# Fitting a helical minibinder to a hydrophobic stretch of hemerythrin

The site on this Actinomycetes hemerythrin is a helical stretch made mostly of leucine, methionine, valine, proline and alanine, interrupted by a glycine and by positively charged arginines. A binder has to fit that uneven, oily surface while accommodating the charges within it.

Target sequence: MGHGGNVIQELTADHREVDELFARIQAMPPGDPGRRELADELTRELVRHAVAEEEHLYPTVRRYVDDGDDLADKEIADHGRIEGLLKDLEDCRPDDDRFDALVDELKASVTAHVADEENHLFPLLAESCSGEALDVLGARVRAAKESAPTRPHPAAPDTPPANRLLAPGMGMVDRVRDALSGRGHQRQG

Starting minibinder, 86 residues: RRRDRRDRRDYRDRRHDRRYYRKLREYIYYIKKFLKLQKIYIELILQLLREHPTEEDYKLAEKMIEANAKYAENYIKEMIKLLRQL

None of these binders was made or assayed, and both their structures and their binding outcomes are computed.

Binder helix 1 ran along the site, from Y30 beside target A162 to L48 beside target L180. Binder helix 2 lay alongside, placing Y71 over target P168 and G169, and Y75 against target L165. Throughout, residues numbered above 86 belong to the target and the rest to the binder. Each variant was built on the current lead, initially the starting design, and compared with it.

## The ends of the site and the middle of helix 1

Variant 1 combined Q to K at position 47 with Y to F at position 75, and computed binding went up. Q47 had rested against target L180, which the lysine only grazed. At the other end, the ring at position 75 shed its hydroxyl and stayed on target L165 while leaving L166. A wholly nonpolar ring may suit that leucine, but the contacts did not explain the gain, and neither substitution was tested alone. Both were carried forward in the current lead.

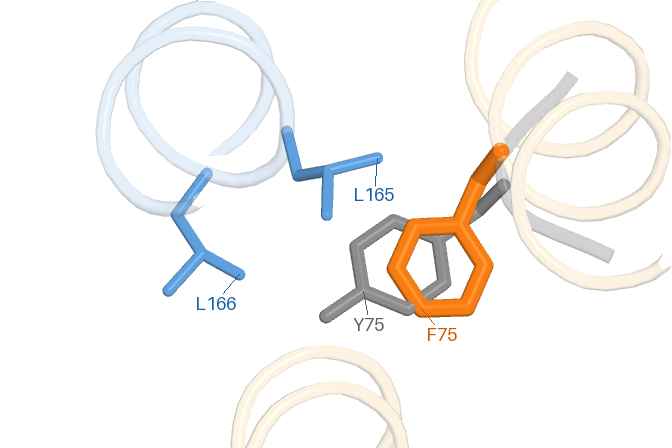
Y to F at position 75 beside target L165 and L166, with the old side chain gray, the new one orange and target residues blue. Only one of the repeated predictions is pictured each time, with dashes for its possible hydrogen bonds; some don't hold up in repeat predictions, and the text doesn't count them.

Variant 2, I to V at position 40 with F to I at position 75, scored far below the current lead. V40 still met target V173, and I75 still met L165. Both side chains were smaller, so they may have covered the same partners less fully.

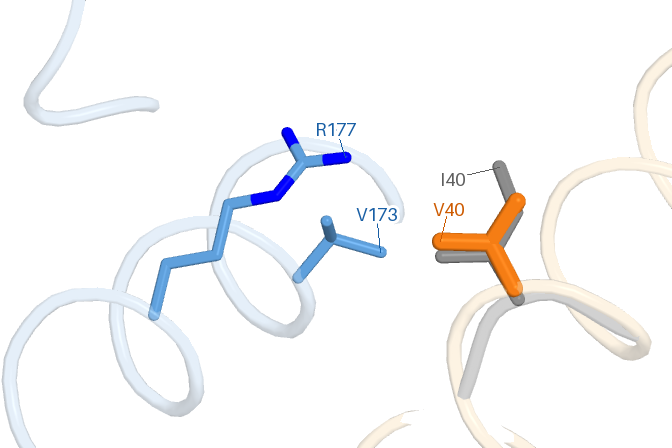
I to V at position 40, with target V173 and R177.

Variant 3 paired Y to E at position 41 with L to V at position 44 and gave a large predicted loss. Y41 had spanned target M172, V173 and V176. Glutamate packed only against M172, though it hydrogen-bonded to the V173 backbone. The shorter V44 kept V176 but no longer reached R177. The new hydrogen bond probably could not repay thinner packing and a charge placed among nonpolar groups.

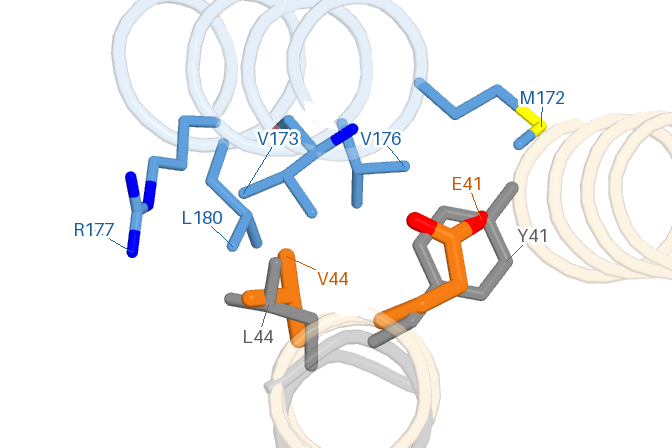
Y to E at position 41 and L to V at position 44, with target M172, V173, V176 and R177.

## Around target L165, P168 and G169

In variant 4, L to A at position 37 and Y to K at position 71 sent computed binding sharply down. L37 had covered target G169 and M170. Y71 had lain across P168, G169 and M172 while hydrogen-bonding to the L165 backbone. Glycine has no side chain, so it leaves a shallow patch that bulky binder residues can fill. Replacing both of these residues may have uncovered it, but the variant could not be placed reliably on the target.

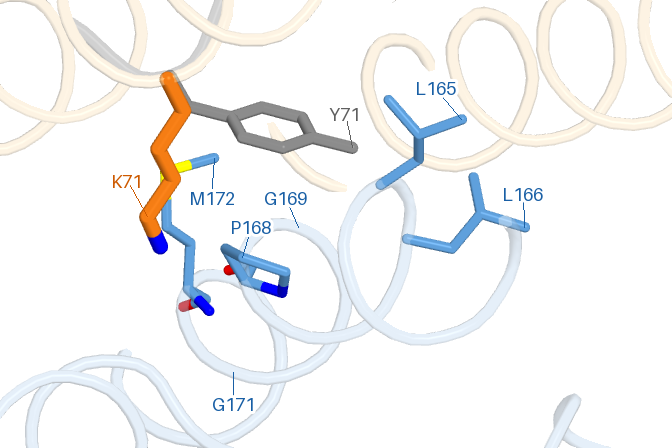
Y to K at position 71, with the variant laid onto the earlier design's pose near target L165, P168, G169 and M172.

Variant 5 carried only Y to N at position 71 and greatly underperformed in silico. Its binding position was also uncertain, leaving no new contacts to read. Asparagine can form hydrogen bonds, but it probably lacked both the reach and the broad nonpolar face of tyrosine.

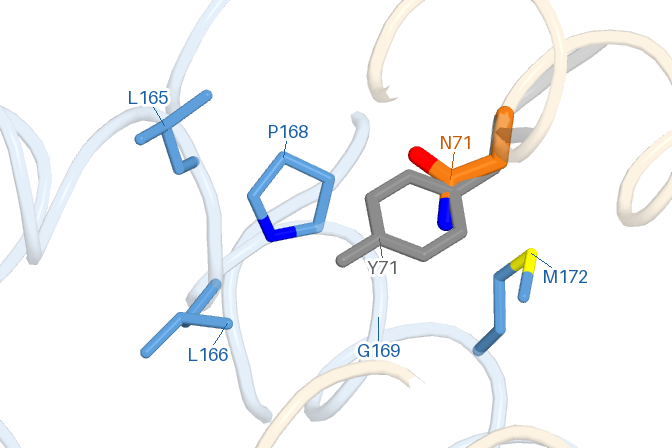
Y to N at position 71, with target L165, P168, G169 and M172.

Variant 6, L to K at position 48 with Y to V at position 71, scored below the current lead. K48 remained against target L180. V71 kept P168 and M172 but gave up G169 and the hydrogen bond to L165. Elsewhere, binder L44, A67 and M79 picked up target L180, M172 and L165 respectively, while N68 left M172. The nonpolar packing that valine retained may explain why this loss was milder than with asparagine.

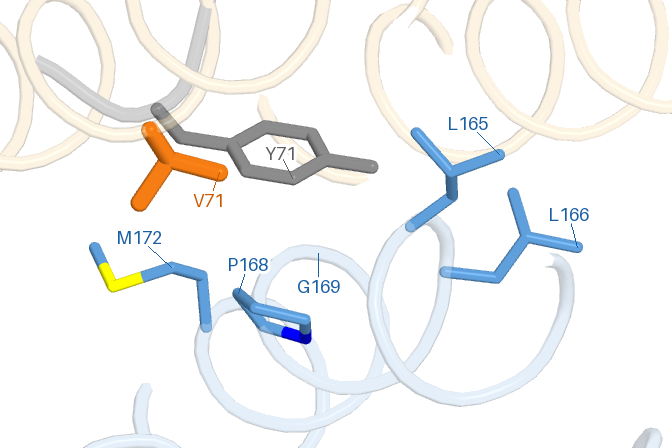
Y to V at position 71, near target L165, P168, G169 and M172.

Variant 7 made F to I at position 75 alone, and the predicted loss was large. Isoleucine touched target L165 just as phenylalanine had, which suggested that the size or flat face of the ring mattered beyond hydrophobicity. This substitution could have accounted for the result of variant 2, so the effect of V40 remained unresolved.

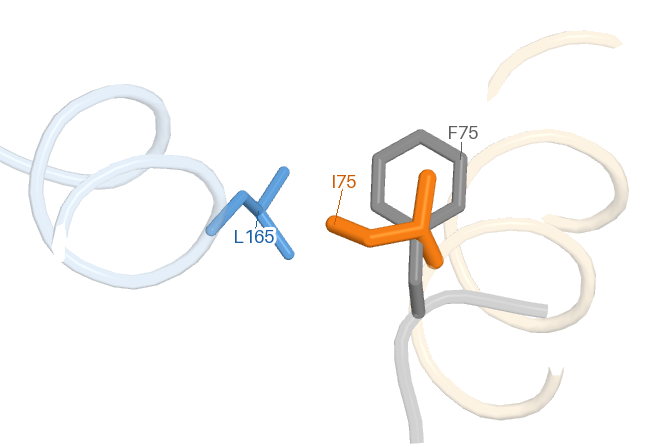
F to I at position 75, beside target L165.

With L to K at position 37, variant 8 underperformed in silico. Lysine held on to target M170 but lost G169, and new contacts from binder Y30 to P161 and from M79 to L165 did not compensate. A slender, charged chain was probably a poorer cover for the glycine than a branched leucine.

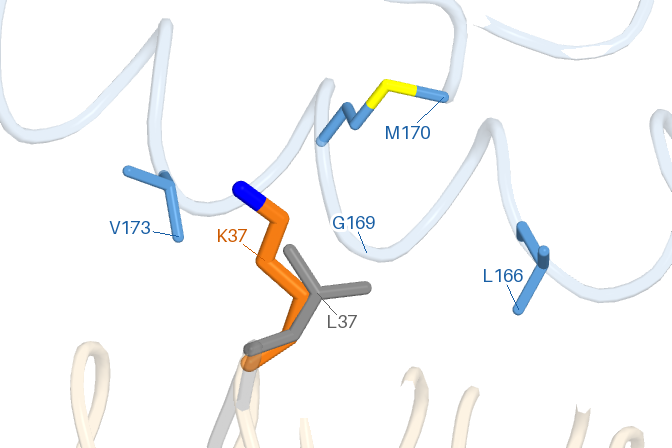
L to K at position 37, with target L166, G169, M170 and V173.

Variant 9 joined L to V at position 44 with M to I at position 64, and computed binding went far down. L44 had contacted target V176 and R177, while M64 reached V176 from helix 2. No dependable bound arrangement emerged for the variant. Both replacements branch close to the backbone and may have fallen short of the target. V44 had also featured in the large loss of variant 3, but it was never isolated.

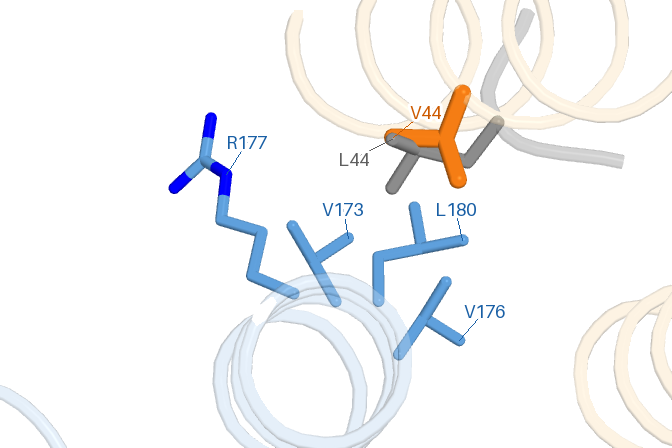
L to V at position 44, with target V173, V176, R177 and L180.

Variant 10, Y to R at position 71, scored far below the current lead. The modelled complex was too uncertain to assign contacts. Arginine is long and has a flat, hydrogen-bonding tip, but that charged group was probably a poor substitute for an aromatic ring over target P168 and G169.

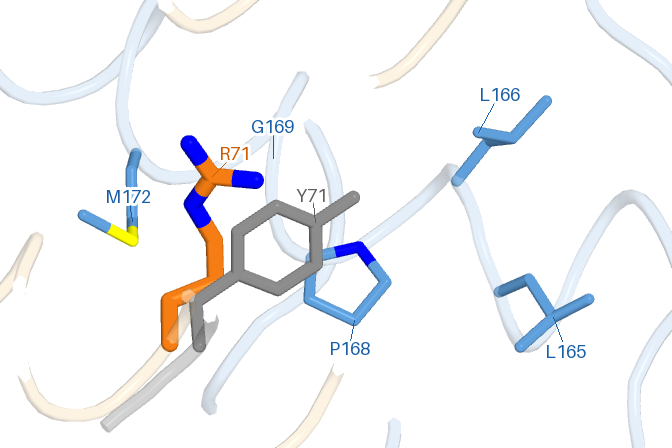
Y to R at position 71, beside target L165, P168, G169 and M172.

Variant 11 combined Y to F at position 30 with Y to W at position 71 and brought a large predicted loss. F30 kept target A162 and L165. W71 preserved the tyrosine's contacts, including the backbone hydrogen bond, and added L166, while binder A67 gained M172. The contacts did not explain this result. The larger indole may have fitted awkwardly, or the Y30 hydroxyl may have mattered.

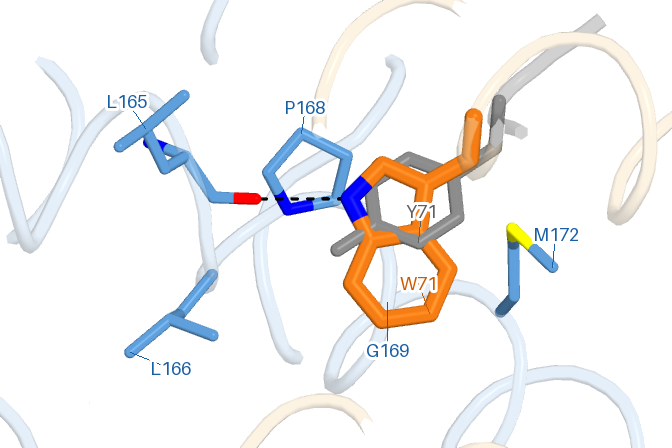
Y to W at position 71, with target L165, L166, P168, G169 and M172.

## The target's methionines, valines and arginines

Variant 12, I to E at position 40 with A to E at position 67, outperformed the current lead in silico. E40 maintained the packing against target V173 and added a salt bridge to R177. A67 had only brushed M172, whereas E67 rested against it and formed a salt bridge with R175. Glutamate plausibly suited these spots because its methylene groups can lie on a nonpolar neighbor while its carboxylate meets an arginine. Both substitutions entered the current lead.

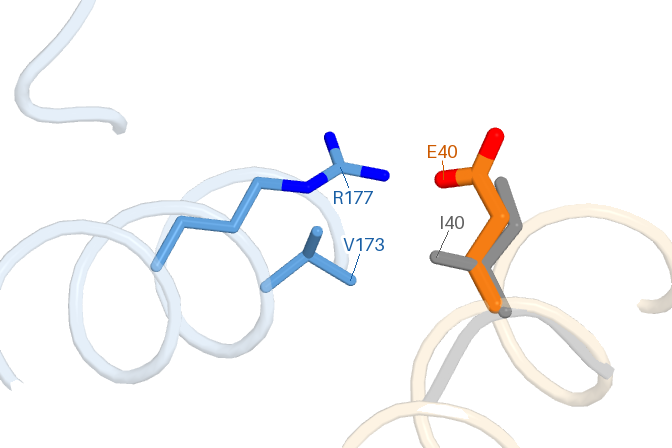
I to E at position 40, with target V173 and R177.

Variant 13 introduced L to P at position 37, and computed binding went down. Like lysine, proline kept target M170 and lost G169. Binder Y41 also left V176, while Y30 gained L166 and K33 hydrogen-bonded to the A155 backbone. Proline lacks the amide hydrogen used in helical bonding, so these scattered shifts may have reflected a distorted helix 1.

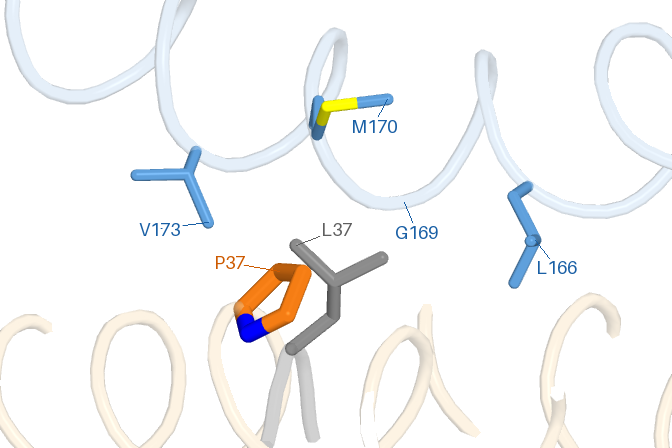
L to P at position 37, near target L166, G169, M170 and V173.

Variant 14, Y to F at position 41, gave a predicted gain. The ring stayed on target M172 and V176 but left V173. Binder I45 now reached V176 and M64 reached R175, while N68 and Y71 lost M172. Removing the hydroxyl may have let the ring settle into nonpolar surroundings without burying a polar group. This variant became the current lead.

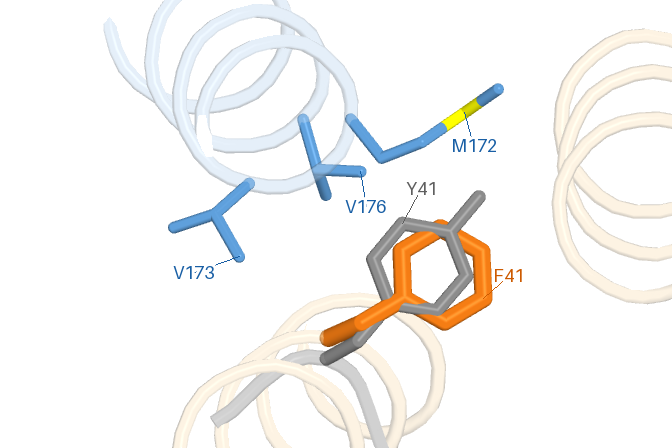
Y to F at position 41, with target M172, V173 and V176.

Variant 15 paired F to E at position 41 with Y to F at position 71 and scored far below the current lead. E41 retained target M172 but lost V176, and the contacts from I45 to V176 and from M64 to R175 disappeared. F71 still covered P168 and G169 and added L166, but without a hydroxyl it made no hydrogen bond to L165. Either the added charge or the missing bond could have driven the loss.

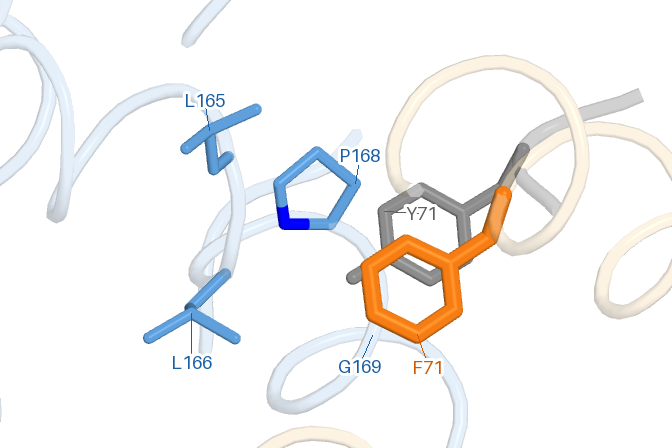
Y to F at position 71, with target L165, L166, P168 and G169.

## Helix 2 beside target M172

Variant 16, E to A at position 67, left computed binding about level and was not adopted. In the current lead, E67 touched target M172 but no longer showed the R175 salt bridge. Alanine kept the M172 contact, binder N68 joined it there, and D57 formed a salt bridge with R183. The glutamate appeared dispensable here, which pointed indirectly to E40 as the more useful substitution in variant 12.

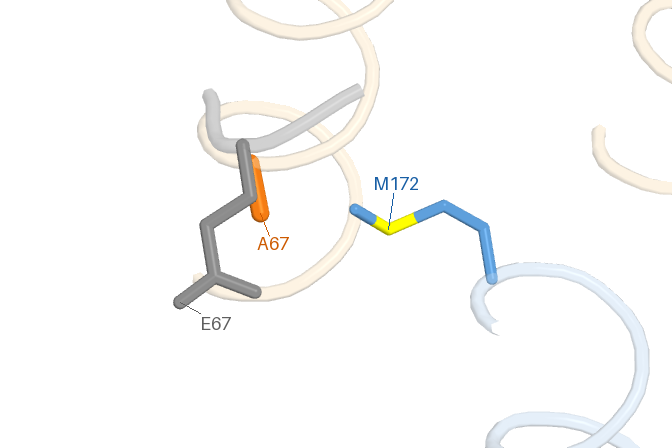
E to A at position 67, beside target M172.

Variant 17 combined E to N at position 67 with L to F at position 82 and scored on a par with the current lead. N67 stayed against target M172. L82 had only skimmed L165, and F82 found no consistent partner, while binder N68 gained M172 and M79 gained L165. Both substituted positions seemed tolerant, and neither change was kept.

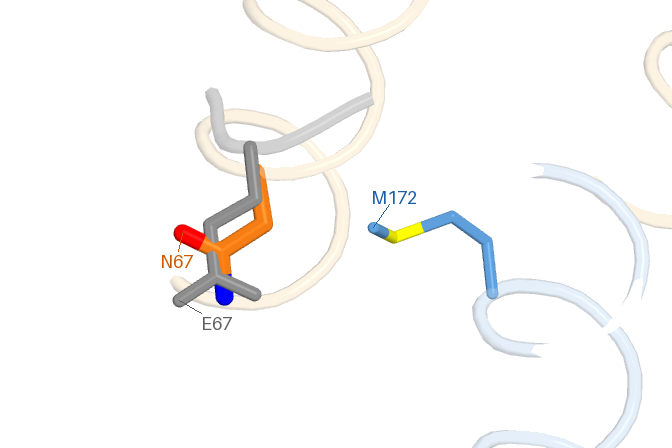
E to N at position 67, beside target M172.

## The whole interface

The best design overall was variant 14, which scored far above the start and had a confidently predicted interface. It carried I to E at position 40, Y to F at position 41, Q to K at position 47, A to E at position 67 and Y to F at position 75.

Final sequence: RRRDRRDRRDYRDRRHDRRYYRKLREYIYYIKKFLKLQKEFIELILKLLREHPTEEDYKLAEKMIEENAKYAENFIKEMIKLLRQL

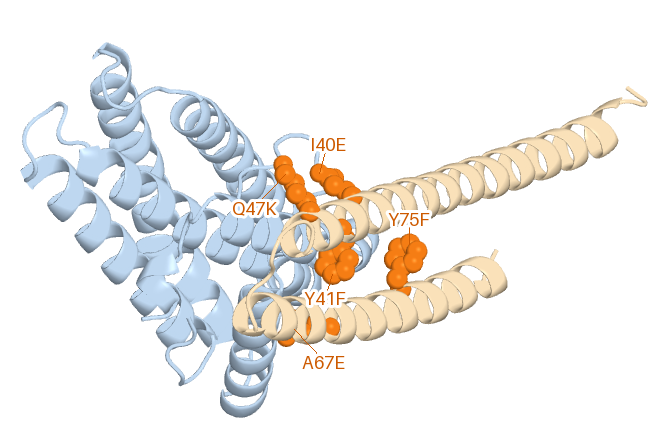
The final complex, with the target pale blue, the binder pale orange and the side chains that differ from the start as orange spheres.

The predictions favored a continuous strip of large, mostly nonpolar binder side chains: phenylalanine at 75 against target L165, leucine at 37 over G169 and M170, and phenylalanine at 41 between M172 and V176. At 71 they favored tyrosine, whose ring covered P168 and G169 while its hydroxyl could reach the L165 backbone. Binder L44, I45 and M64 surrounded V176, and Y30 and L48 covered the ends, though their separate contributions were not established. Charge seemed best placed where it had a partner, as with E40 beside target R177, while position 67 accepted glutamate, alanine or asparagine.

The predictions disfavored lysine or proline at 37, isoleucine at 75, and every variant that replaced Y71. Glutamate at 41 and valine at 44 also looked best avoided, although each was tried only alongside another substitution.